Nanobody variants against a VOC domain-containing protein

The target is a VOC domain-containing protein from Hyphomicrobiales, and this sequence may be one domain of it: MKLRLELFVTDVQASIEFYRRVLNFQVIGQASADYTMLTNGEAAISVNKREALGHDHPLRATDGERLGLGVEIVLNVADIEGFYETIRTRGHPVSELVLQPWGLRDFRIIDPDGYYIRVTSRHRA

The site is made largely of loops, with some strand and helix. The binder is a 115-residue nanobody (VHH) with this starting sequence: QLQLVESGGGLVQAGGSMRLSCAASRNIKGYYMGWHRQAPGKQRELVAKIGLDLTFYADSVKGRFTISRDNTKNTVYLQMNSLKVEDTAVYYCAAKRLGGTREYWGQGTQVTVSS

On the target, the site includes the R90 to S95 loop, strand residues R108 to D111, G114 and Y116, loop residues T10, G64, R66, P112 and D113, and helical residues E51, R88 and T89. Numbering runs sequentially along each chain, without an antibody scheme. All structures and outcomes here reflect how a computational model sees the interface, and none is a laboratory measurement. Each round alters the incumbent, the best design so far, and is compared with it.

Round 1 makes F56->Y in CDR2, which is predicted to be neutral. F56 rests against target T89, G91 and H92, and tyrosine keeps these contacts while also reaching P93. The shared aromatic ring seems to do the work, with no evident gain from the hydroxyl. The starting design remains the incumbent.

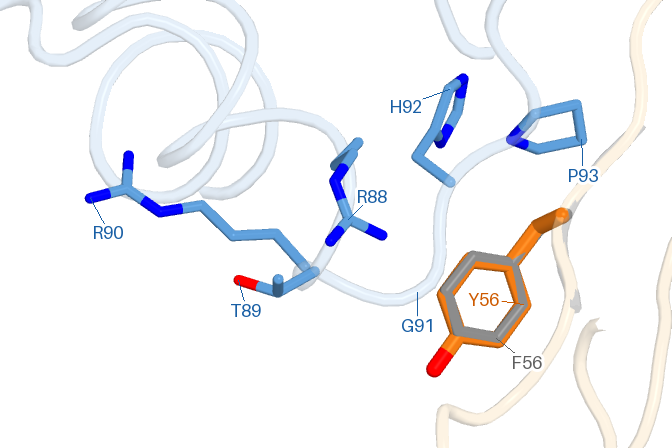
F56->Y beside target T89, G91, H92 and P93, with the old side chain in gray, the new one in orange and target residues in blue. Dashes in these pictures mark polar contacts in a single prediction; the description keeps to bonds found in a majority of the models.

Round 2 tries L54->W in CDR2, and computed binding goes down sharply. L54 lies against both the target loop at P93, V94 and S95 and the strand at R108, I109 and I110. With tryptophan, the nanobody is no longer placed reliably. A likely reading is that the space between loop and strand suits leucine but cannot hold a double ring.

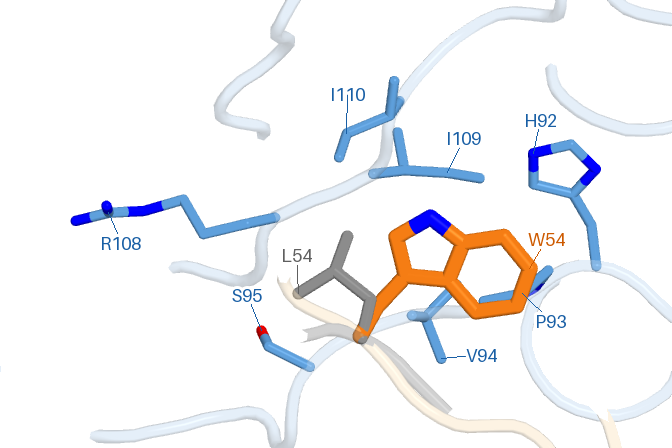
L54->W, overlaid on the earlier pose, among target P93 to S95 and R108 to I110.

In round 3, F56->L/L98->R, in CDR2 and CDR3, underperforms in silico by a wide margin. The pair removes the ring that covers target T89, G91 and H92, and puts a positive charge where L98 only grazes target I110 to G114. No dependable binding mode emerges. Lost aromatic packing or a poorly accommodated arginine could each be responsible.

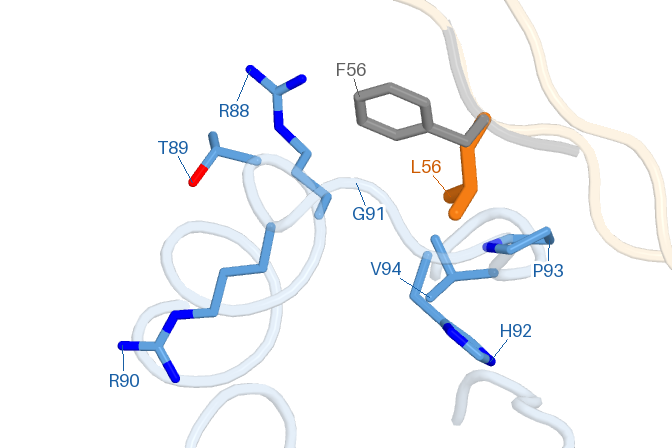
F56->L, overlaid on the earlier pose, next to target R88 to V94.

Round 4 combines Y32->P/L54->F, in CDR1 and CDR2, and is predicted to be strongly deleterious. Y32 hydrogen bonds to target H92 and the backbone of I110 and D111, and leans on P93. Proline cannot offer those bonds and may bend CDR1, while phenylalanine may crowd the space that L54 fills. The modelled complex is too uncertain to tell these effects apart.

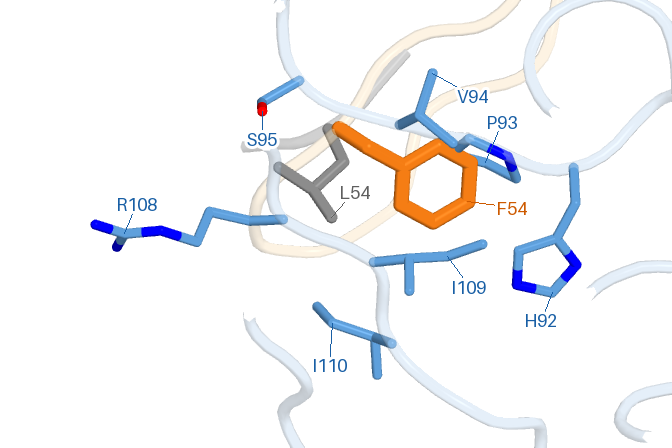
L54->F, overlaid on the earlier pose, with target H92 to S95 and R108 to I110.

With G99->K in CDR3, round 5 sends computed binding far down. The backbone of G99 hydrogen bonds to target T10 and to the backbone of P112, whereas the lysine variant has no well-defined placement. Such a close backbone approach may depend on glycine's small size and conformational freedom.

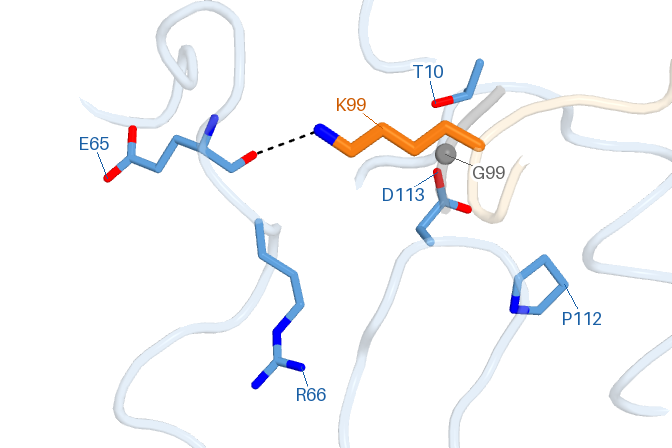
G99->K near target T10, E65, R66, P112 and D113.

Round 6, Y32->F/G99->L, is inferior by the score. It removes the hydroxyl of Y32 and adds a branched side chain where G99 meets target T10 and P112. The resulting contacts cannot be read with confidence. Round 5 makes the loss of glycine the natural suspect, although this pair does not isolate it.

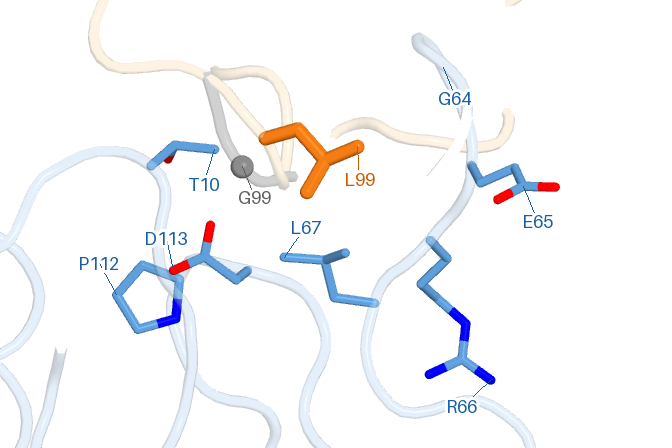
G99->L near target T10, G64 to L67, P112 and D113.

Round 7 makes Y32->F/T101->R, in CDR1 and CDR3, and computed binding goes up greatly. F32 gives up the tyrosine's hydrogen bonds and nestles against target H92, P93, I110 and P112. Where T101 only brushes target T10 and D11, R101 lies along T10, hydrogen bonds to its backbone and forms a salt bridge with E51. Binder L52 also gains contact with target Y116, and binder L98 with I110.

A plain ring may suit this proline-rich, largely nonpolar patch, and arginine has the length and charge to reach a carboxylate that threonine cannot. Neither change is tested alone, so the credit belongs to the pair. Both are carried forward in the new incumbent.

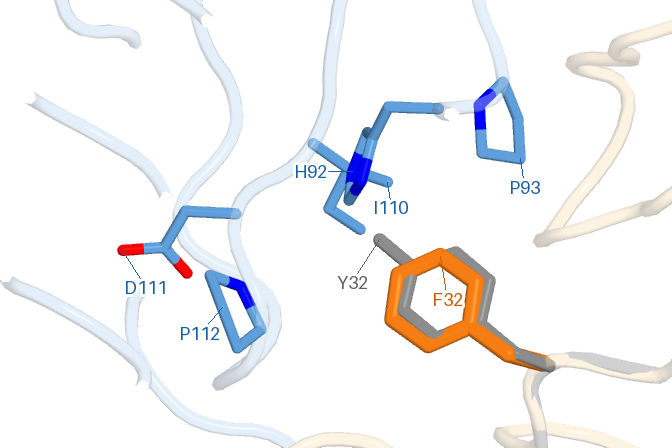
Y32->F among target H92, P93, I110, D111 and P112.

Round 8 tests L54->Y, which underperforms heavily in silico. Leucine's fit between target P93 to S95 and R108 to I110 gives way to an unsettled interface. As with tryptophan, a large, flat side chain appears to be a poor match for this space.

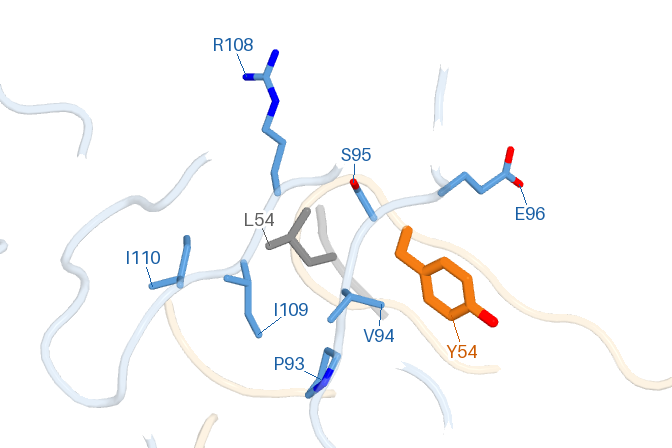
L54->Y with target P93 to E96 and R108 to I110.

In round 9, F56->Q is predicted to be highly deleterious. A flexible, polar amide replaces the ring lying on target T89, G91 and H92, and no trustworthy pose remains. Since tyrosine is tolerated here, this surface probably favors a broad aromatic face, which can lie close over a glycine.

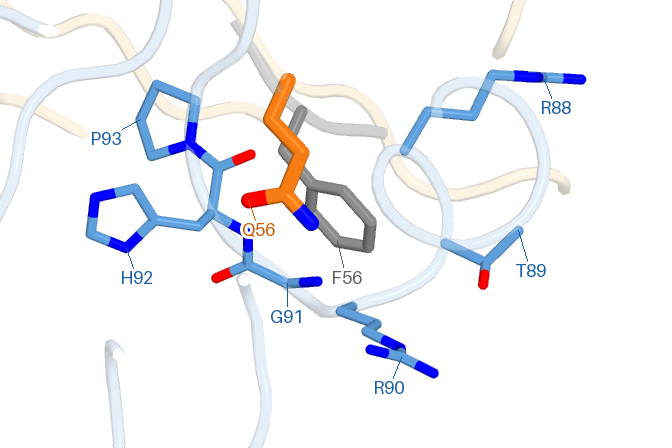
F56->Q beside target R88 to P93.

Round 10, L54->K, is far inferior by the score. The contacts of L54, including those with target V94, I109 and I110, have no reliable counterpart in the variant. Lysine is slender, so ring bulk cannot be the whole story at this position, and burying a charge among nonpolar groups is probably costly too.

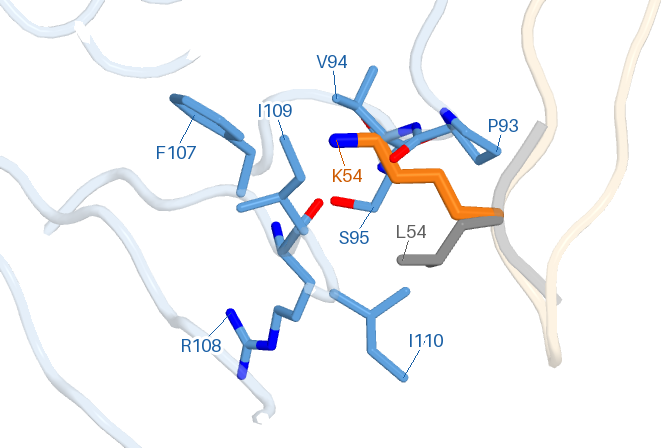
L54->K, overlaid on the earlier pose, with target P93 to S95 and F107 to I110.

Round 11 introduces G99->E, and computed binding goes down steeply. The incumbent's backbone bonds to target T10 and P112 are replaced by an ill-defined arrangement. With both a positive and a negative side chain faring poorly, the likely problem is having a side chain here at all.

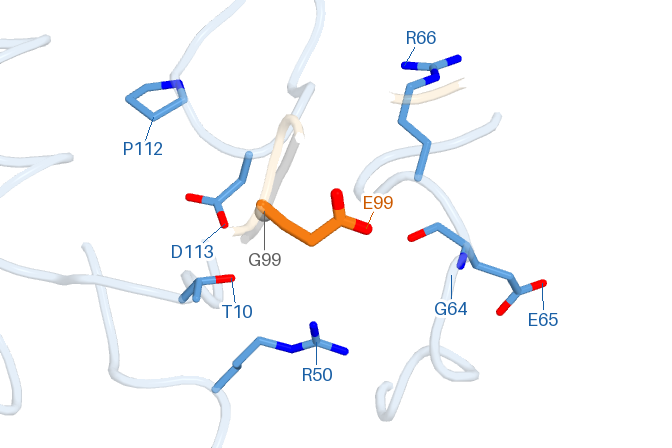
G99->E near target T10, R50, G64 to R66, P112 and D113.

In round 12, G30->N/L52->E, in CDR1 and CDR2, outperforms the incumbent in silico. L52 touches target I110 and Y116, while E52 keeps I110, leaves Y116 and forms a salt bridge with R66. N30 just reaches the same arginine, where G30 has no steady contact. Binder F32 loses its packing against target P112. The new charge pair is a plausible source of the gain, though the two changes are not separated, and both are kept.

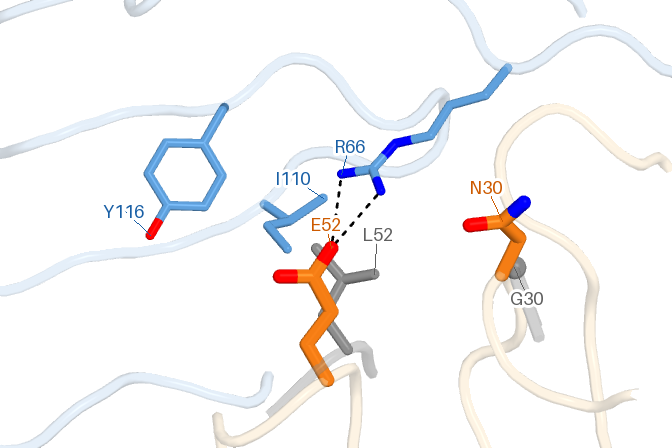
G30->N/L52->E with target R66, I110 and Y116.

Round 13 makes N30->D/I50->W, in CDR1 and CDR2, and computed binding stays about level. D30 turns a glancing contact with target R66 into a salt bridge, while W50, like I50, only skims P93. Binder F32 loses contact with target I110. That loss may offset the bridge, or R66 may gain little from another acidic partner. The incumbent stays.

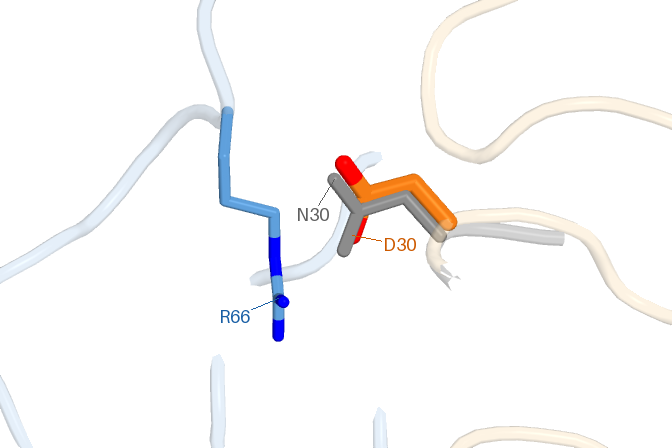
N30->D beside target R66.

Round 14 tries L98->F in CDR3, which is predicted to be beneficial. In the incumbent, L98 sits against target R66 and G114, and phenylalanine holds both while extending to I110. Binder N30 now settles onto target R66, and binder F32 regains P112. The larger ring seems to fill spare room and tighten the neighboring contacts. This variant becomes the incumbent.

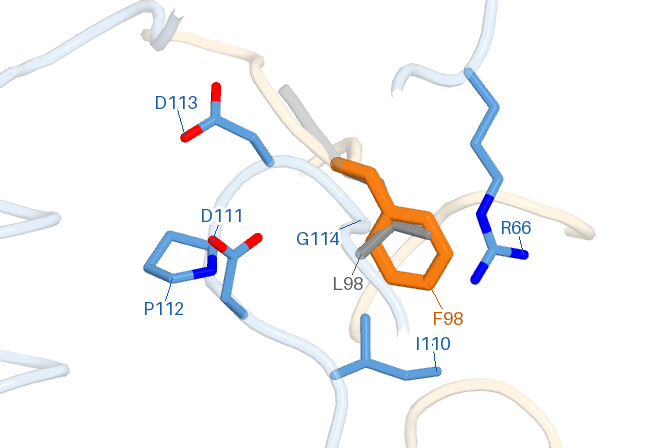
L98->F with target R66 and I110 to G114.

Round 15, F32->N, is inferior by the score. The ring's contacts with target H92, P93, I110 and P112 shrink to a light touch on P93. Binder N30 slips off target R66, and binder L54 off R108. Binder R97 gains packing and a hydrogen bond at the backbone of target G64, apparently too little to make up for the lost nonpolar surface. F32 is retained.

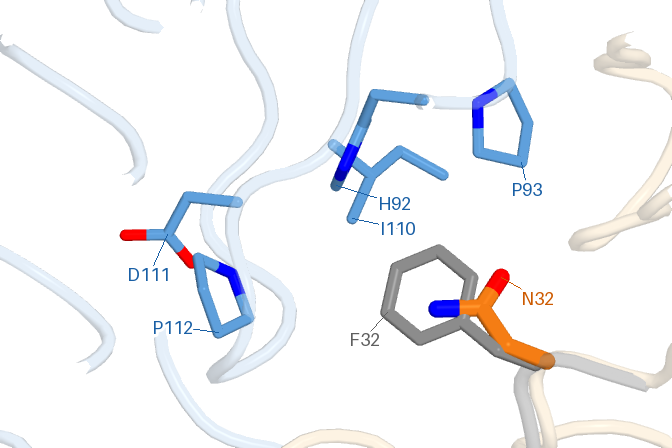
F32->N among target H92, P93 and I110 to P112.

In round 16, K49->I/F98->T, in CDR2 and CDR3, underperforms severely in silico. K49 rests on target P93 and F98 spans R66, I110 and G114, but the variant cannot be positioned with any certainty. The shorter, beta-branched replacements may leave gaps, and either could account for the drop. Neither is kept.

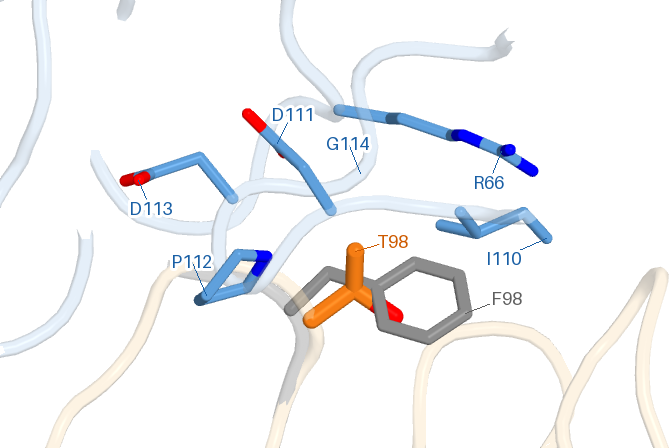
F98->T, overlaid on the earlier pose, with target R66 and I110 to G114.

The best design overall is the round 14 variant, carrying G30->N/Y32->F/L52->E/L98->F/T101->R. It is far superior to the start by the score, and its interface is predicted with confidence. Its sequence is: QLQLVESGGGLVQAGGSMRLSCAASRNIKNYFMGWHRQAPGKQRELVAKIGEDLTFYADSVKGRFTISRDNTKNTVYLQMNSLKVEDTAVYYCAAKRFGGRREYWGQGTQVTVSS

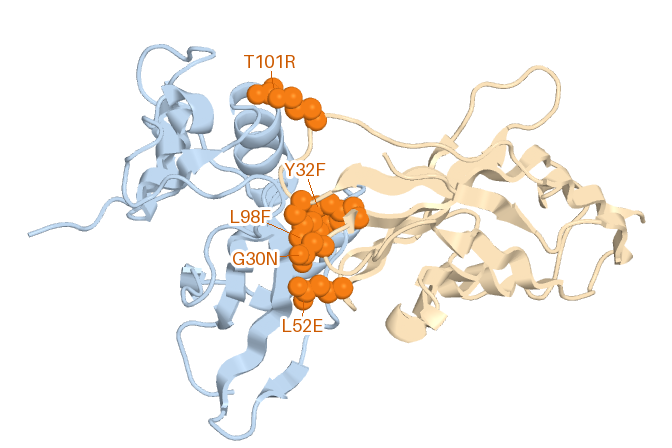
The whole final complex, with the target in pale blue, the binder in pale orange and the side chains that differ from the start as orange spheres.

For this target, the predictions favor a nonpolar center over its P93 and I110. On the binder, that means a compact leucine at 54, phenylalanine at 32 and 98, and phenylalanine or tyrosine at 56 to cover target T89 to H92. Backbone hydrogen bonds accompany this packing, from binder T55 to target V94 and from binder G99 to target T10 and P112. Around the center, the favored designs match the target's charges, with binder E52 facing R66 and binder R101 facing E51, although each arrives together with another change.

The predictions argue against aromatic or positively charged replacements for binder L54, against giving up glycine at 99, and against trading the rings at 32 and 56 for polar amides. A further acid beside target R66 brings no computed gain in the one combination tried.